# A minibinder against a secreted Pseudonocardiaceae protein

The target was a secreted protein or lipoprotein from Pseudonocardiaceae, or possibly one domain of it.

Target sequence: MTTTARVAAILGVVAVTSCSAEGNSTTPPERTATSTTTSIAPLPDPPERKAIDAYLAMWREMAEAGETSNAEAPGLAEHATGDALVVIRNSLAEDNRKGLVTMGSPKSDPQVTNVDRADGVVSVVKIRDCGDDSTWLKYRKGTNEPADGQGGGRRSIFAEVKAQPDGSWRVTRFAVQGVGSC

Starting binder: MSRRSRRERERREYRRRKREMRRLYERDLDWLESEGIEVDPDKLGSPEEVFPFFVDAFPELRDEFLEAVRRRR

Co-folded model of the target and the binder:
């Protein structure tokens, strides 16, 4: 037990005491309490994650509103504003006028490509996504008949997400390219 | 309200939405260019593709938009 400490000096210290105690990592007494895994308190979400969550929520709200082509669905404005919200509402209104609804939802795999700061605080997050809308299909309202055949496919999407005065994040604009653009 | 009045209101609303979308297409192209993002006109949607948003929402604007994309390449 303790008697082999000298030989085990190699061992424990290993890391722990010698090399660690000094230049490298503090052989951490700290380790004892906060220990290993749960010593990490939950941190506030960084702005990039909030922006990604708002971007994903925007697509979920669009898909939900598209089930009835309801351009007035209240959730649309929670995660979109500006030009993005105009595009969403106008597209839903045209689907409604044409008697079309959507079923399914797009699949997203977004990544942040850039951020902009105001006074040192991240205020704009830019996103690239290769979205997959192959299972997000239009149907004639009240039927199981597809409106124009099959869904799309993989499309390159670029989005801009901004912090709002109330602390929320909303997509301000996005552009979707055609099938095969990614 | 008569059927004729509803149709007239729907036409006005459609024309308003189309004008908004035309301005948005122009801003989107300017925005993508300012970000250095290349738009491939051969990859923009076609009228027969199912996509609920953007280029395909107003098919009569499609040719105008594609021409604007080609001029910027």
């Amino acid at each position: 037990m303790t008697t082999t400490a000298r030989v085990a000096a190699i061992l424990g210290v290993v890391a722990v005491t010698s090399c660690s105690a000094e230049g490298n990592s503090t052989t951490p007494p700290e380790r004892t309490a906060t220990s290993t895994t749960t010593s990490i308190a939950p941190l506030p979400d960084p702005p990039e994650r909030k922006a990604i969550d708002a971007y994903l929520a925007m697509w979920r709200e669009m898909a939900e509103a598209g089930e009835t082509s309801n351009a007035e669905a209240p959730g649309l404005a929670e995660h979109a504003t500006g030009d993005a919200l105009v595009v969403i509402r106008n597209s839903l209104a045209e689907d409604n006028r044409k008697g079309l609804v959507t079923m399914g939802s797009p699949k997203s795999d977004p990544q942040v490509t850039n951020v902009d700061r105001a006074d040192g605080v991240v205020s704009v997050v830019k996103i690239r996504d290769c979205g997959d809308d192959s299972t997000w299909l239009k149907y004639r309202k009240g039927t199981n008949e597809p409106a124009d055949g099959q869904g799309g496919g993989r499309r390159s999407i670029f989005a801009e997400v901004k912090a709002q005065p109330d602390g929320s994040w909303r997509v301000t604009r996005f552009a979707v390219q055609g099938v095969g653009s990614c | 309200m008569s059927r004729r009045s509803r149709r007239e209101r729907e036409r006005r609303e459609y024309r308003r939405r189309k004008r908004e979308m035309r301005r948005l297409y122009e801003r989107d192209l300017d925005w993508l260019e300012s970000e250095g993002i290349e738009v491939d006109p051969d990859k923009l949607g076609s009228p027969e593709e199912v996509f609920p948003f953007f280029v395909d929402a107003f098919p009569e604007l499609r040719d105008e938009f594609l021409e604007a994309v080609r001029r910027r390449r």

The site combined a helical face of the target (D83, V86, V87, N90, E94) with a largely hydrophobic patch of strands (F158, F174, A175, V176). The binder's first helix spanned both, and a loop and second helix lay alongside. Every structure and effect described here was predicted, and none rests on a binding measurement.

## Trial 1: M21V/L32Y

With M21V/L32Y, predicted affinity was lower, and the starting binder remained the working design. In the first helix, M21 had rested against the target's V87 and N90, whereas the shorter valine only grazed N90. Y32 kept leucine's partners, F158 and A175, so lost reach at position 21 was the likelier cause.

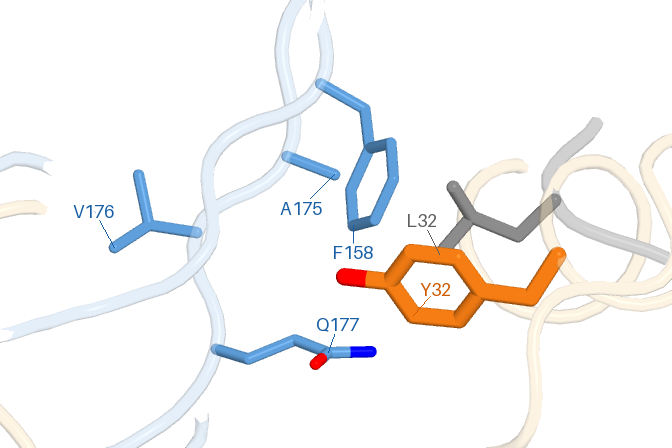
L32Y near target F158, A175, V176 and Q177, with the old side chain gray, the new one orange and the target's residues blue. Throughout, dashed lines are the polar contacts of just the one model drawn; the text follows the consensus of the predictions, so the two can differ.

## Trial 2: D28W/P52F

D28W/P52F left predicted affinity about the same and was not kept. W28, in the first helix, met target A175 and hydrogen-bonded to the backbone of F174, while F52, in the loop, only brushed V176. Binder L32 lost target F158, which may have offset the gains.

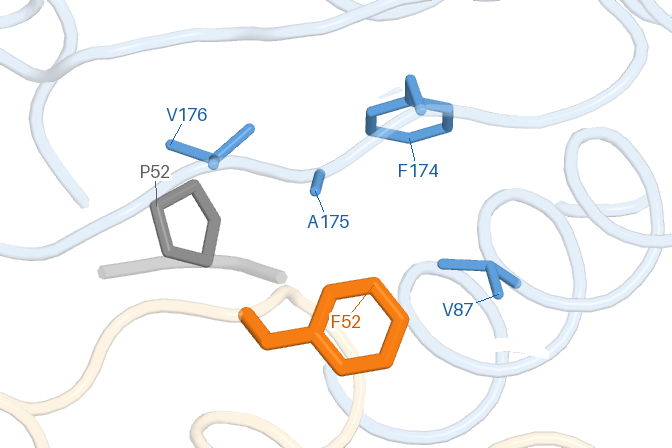
P52F near target V87, F174, A175 and V176, with the old binder overlaid on the new pose.

## Trial 3: P47S/V50G/D56Q

The P47S/V50G/D56Q variant was expected to be a stronger binder and became the working design. The contacts explained little. Loop position 47 made no lasting contact, G50 traded a faint touch on target R155 for others on G178 and V179, and Q56, in the second helix, skimmed K98, Q150 and R155. Replacing proline and valine may have let the loop settle more easily.

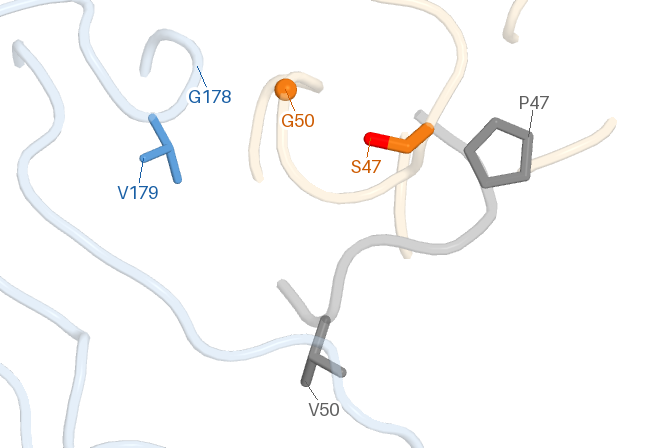
V50G and P47S with target G178 and V179, the old binder overlaid on the new pose.

## Trial 4: E49D/Q56K

E49D/Q56K was, by the model, about as likely to bind as the working design, which stayed in place. E49 had leaned on target V179, while D49 made a backbone hydrogen bond to R155. K56 was as peripheral as the glutamine, just reaching target K98 and K138.

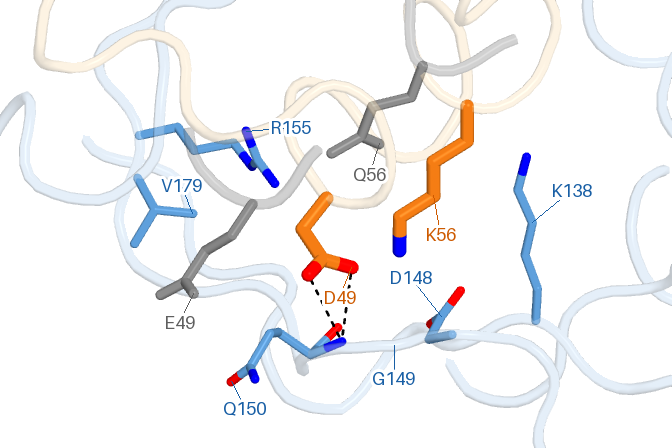
E49D and Q56K near target K138, Q150, R155 and V179.

## Trial 5: E20K/A57P

E20K/A57P lowered predicted affinity and was set aside. In the first helix, lysine kept E20's contact with target V86 but lost its hydrogen bond to N90. In the second, proline touched target E94 but lacked A57's backbone hydrogen bond to K98. Either loss could have mattered, as could proline's tendency to distort helices.

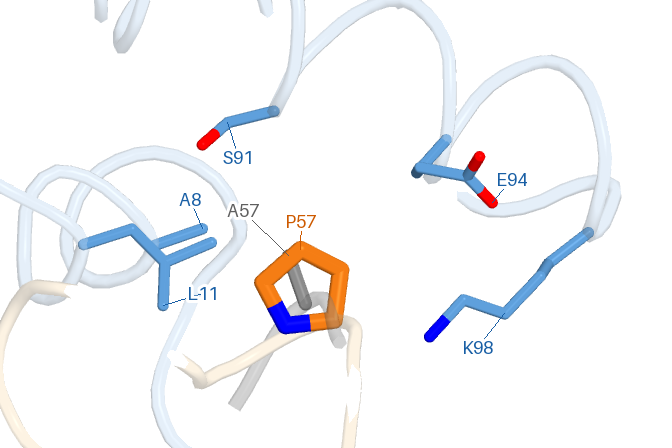
A57P near target S91, E94 and K98.

## Trial 6: R27M/E35S/F53Y

R27M/E35S/F53Y was less likely to bind, by the model, and was dropped. The first helix lost its salt bridges from R27 to target D83 and from E35 to target K126, although M27 made a backbone hydrogen bond to R173. Y53 kept target M62 but exchanged V176 for W136. The lost charge pairs were plausible causes, as was a hydroxyl in mostly nonpolar surroundings.

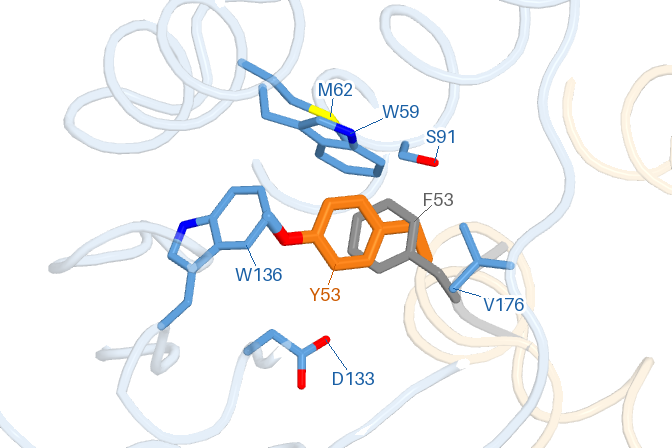
F53Y among target W59, M62, W136 and V176.

## Trial 7: W31E/E49K

Predicted affinity was far lower with W31E/E49K, which was not kept. W31 had spread its ring over target F158, A159, R173 and F174. Neither glutamate there nor lysine at loop position 49 held any contact, and the binder took a different pose. Replacing a broad aromatic anchor with a charge was probably the main cost, though the charge reversal at 49 could have contributed.

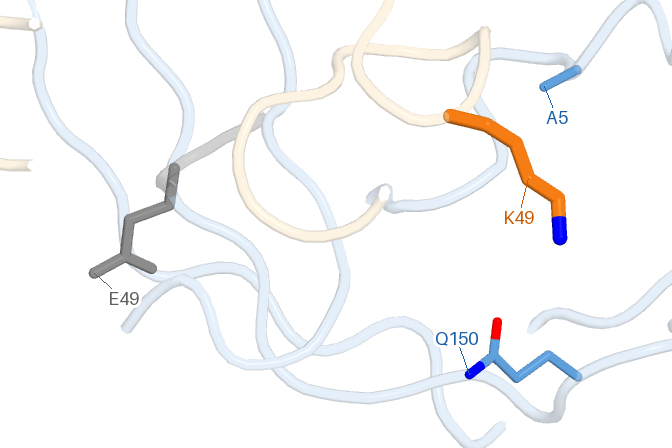
E49K with target A5 and Q150, the old binder overlaid on the new pose.

## Trial 8: E8R/Y14R

E8R/Y14R raised predicted affinity, and both mutations were carried forward. Position 8 stayed clear of the target. Further along the first helix, Y14 had simply touched target E94, whereas R14 added a salt bridge to it and lay against R97. That bridge may have outweighed repulsion from R97, although the two mutations were not tested separately.

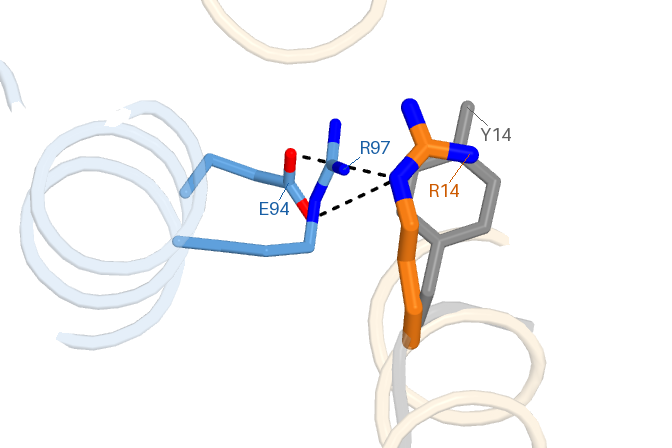
Y14R beside target E94 and R97.

## Trial 9: K43I/F58L

The K43I/F58L variant was expected to be a much weaker binder and was discarded. In the loop, I43 touched target G178 and S181 but lost lysine's hydrogen bond to the G180 backbone. L58 lost phenylalanine's contact with target E94. Binder R14 also stopped lying against E94 and R97, and R17 against A93, suggesting that the F58 ring had helped seat this end of the interface.

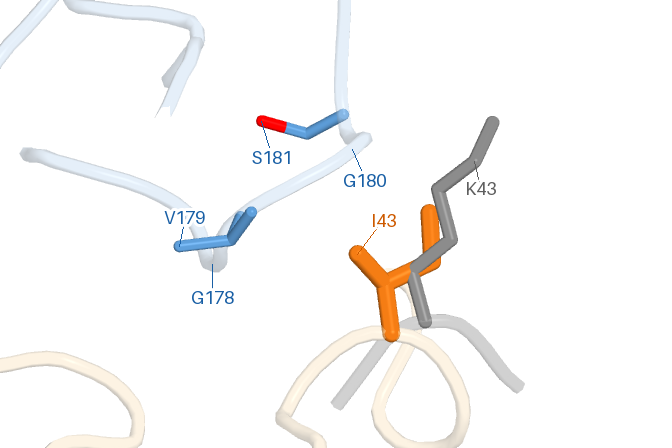
K43I beside target G178, V179, G180 and S181.

## Trial 10: L24F/I37T

L24F/I37T made binding far less likely, by the model, and was not adopted. F24 still met target D83, V86 and V87, and T37 still met F158, so the contacts did not account for so large a change. Binder E35 and K43 lost some packing, possibly because a rigid ring fitted less well than leucine beneath the first helix.

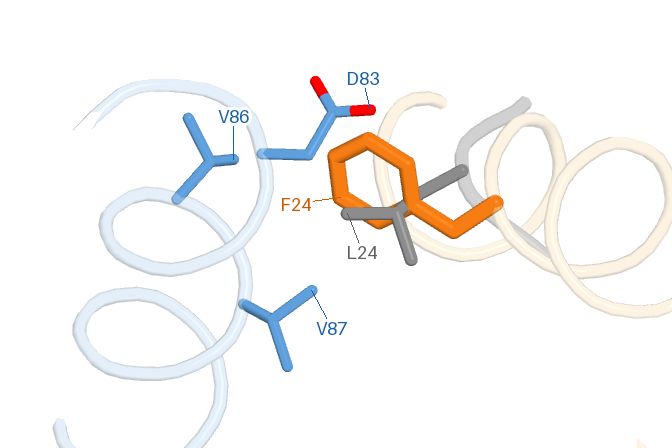
L24F against target D83, V86 and V87.

## Trial 11: R17K/A57F

With R17K/A57F the model expected a weaker binder, so the working design stood. R17 had touched target N90 and A93 and formed a salt bridge with E94, but lysine retained only N90. F57 extended alanine's contact with target E94 to S91 and D95, while binder R14 lost its packing there. The missing bridge or crowding by the ring could have been responsible.

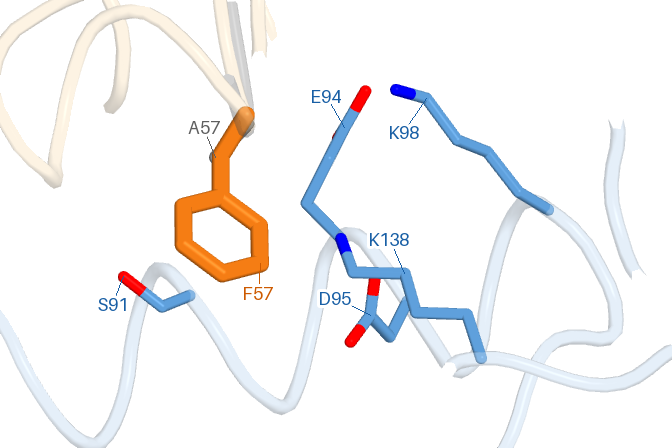
A57F near target S91, E94, D95 and K98.

## Trial 12: R14K/R17L

R14K/R17L gave a far lower predicted affinity and was left behind. Both arginines had formed salt bridges with target E94, and neither replacement did. K14 remained beside the like-charged R97, and L17 touched only N90. Together with trial 11, this suggested that E94 was better served by arginine's long reach and broad charged group than by positive charge alone.

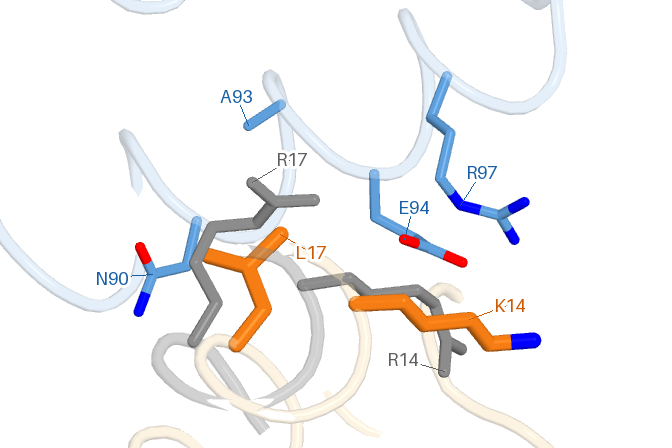
R14K and R17L near target N90, A93, E94 and R97.

## Trial 13: E20Y/E49D

The model found E20Y/E49D less likely to bind, and neither mutation was retained. D49 added a salt bridge with target R155, but Y20 kept only V86 and lost the hydrogen bond to N90. The pose shifted, and binder R14 left target E94. Since the earlier pair containing E49D had been neutral, suspicion fell on position 20.

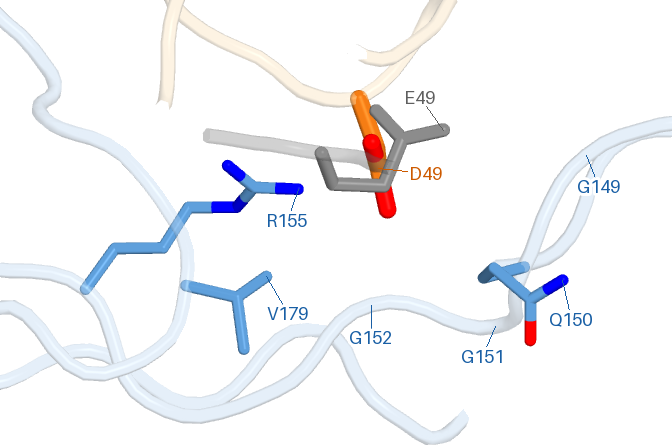
E49D near target Q150, R155 and V179.

## Trial 14: K43A/F54Y

Predicted affinity was higher with K43A/F54Y, which became the working design. A43 gave up lysine's contacts with target G180 and S181 and only brushed G178. In the second helix, Y54 reached target V87 where phenylalanine had made no lasting contact, and Q56 gained a backbone hydrogen bond to target K98. K43's hydrogen bond thus appeared dispensable, pointing to F58L or isoleucine's branched shape as the problem in trial 9.

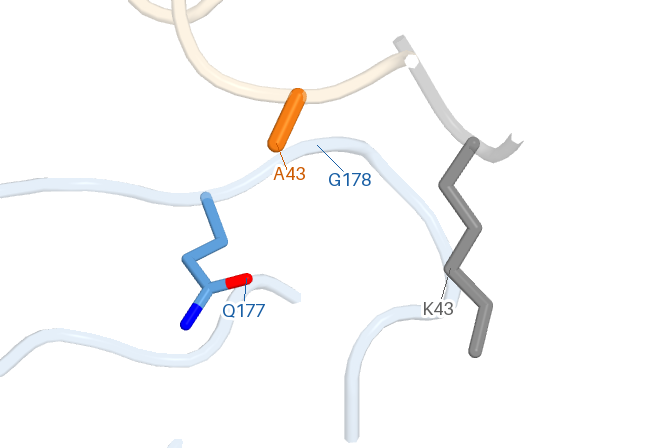
K43A near target Q177 and G178, with the old binder overlaid on the new pose.

## Trial 15: I37S/F65Y

I37S/F65Y was expected to make a stronger binder and was carried forward. S37 preserved isoleucine's contact with target F158 and added a hydrogen bond to Q177, while position 65, in the third helix, stayed off the interface. Binder D28 and L32 gained target A175 and Q177, respectively, although Y54 left V87. A small polar residue seemed to suit this edge; threonine in trial 10 had not made the hydrogen bond.

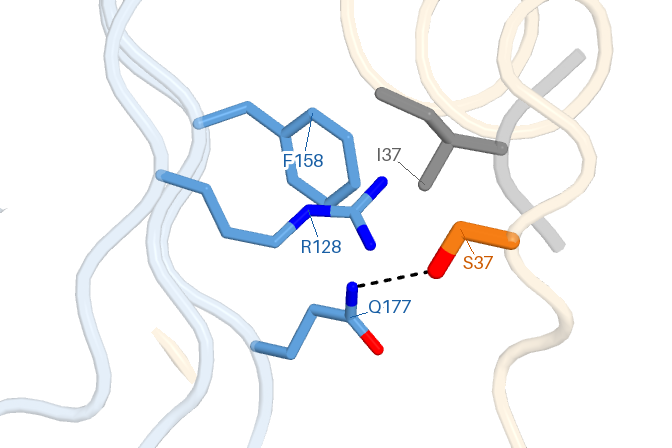
I37S with target R128, F158 and Q177.

## Trial 16: L24M/D28E

Under L24M/D28E, predicted affinity was lower, and the working design was unchanged. M24 kept target D83, V86 and V87, and E28 kept A175. Elsewhere, binder L32 and S37 lost their links to target Q177, and R17 its backbone hydrogen bond to N90. The longer side chains may have nudged the first helix out of its fit.

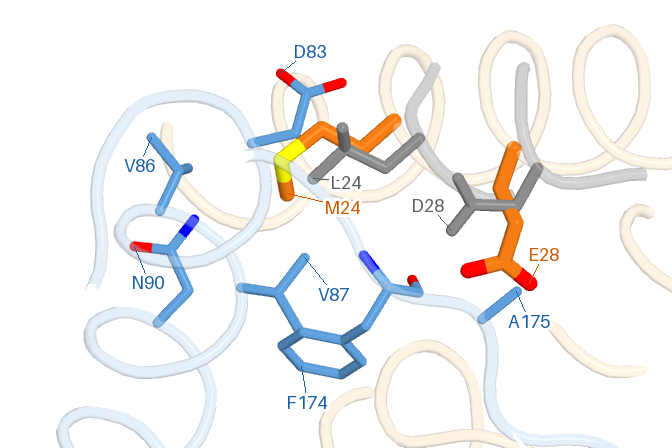
L24M and D28E near target D83, V86, V87 and A175.

## The final design and the target's preferences

The best design came from trial 15 and carried E8R/Y14R/S37 in its first half's sequence (the serine from I37S), together with K43A/P47S/V50G/F54Y/D56Q/F65Y. It was far more likely to bind than the start, by the model, and its interface was predicted with confidence.

Final binder: MSRRSRRRRERRERRRRKREMRRLYERDLDWLESEGSEVDPDALGSSEEGFPFYVQAFPELRDEYLEAVRRRR

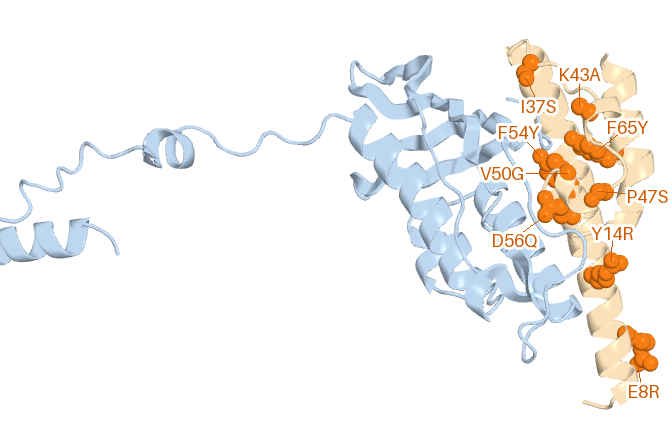
The whole final complex, with the target pale blue, the binder pale orange and side chains that differ from the start as orange spheres.

The predictions favored a nonpolar core, with binder M21 and L24 against the target's V87 region, W31 and L32 over F158 and A175, and F53 among W59, M62, V87, F174 and V176. Around it they favored arginines at binder positions 14 and 17 for target E94, with F58 alongside, and glutamate at 20 for N90. Binder R27 and E35 complemented target D83 and K126, and serine at 37 suited Q177. The loop from 49 to 51, with glycine at its centre, held target R155 through backbone hydrogen bonds.

Because mutations came in groups, individual preferences remained inferences. The predictions argued against replacing W31 with a charge, giving up the salt bridges to target E94 or D83, shortening M21, swapping L24 for phenylalanine or methionine, and exchanging F58 or the small A57. Extra bulk at the interface did not by itself raise predicted affinity.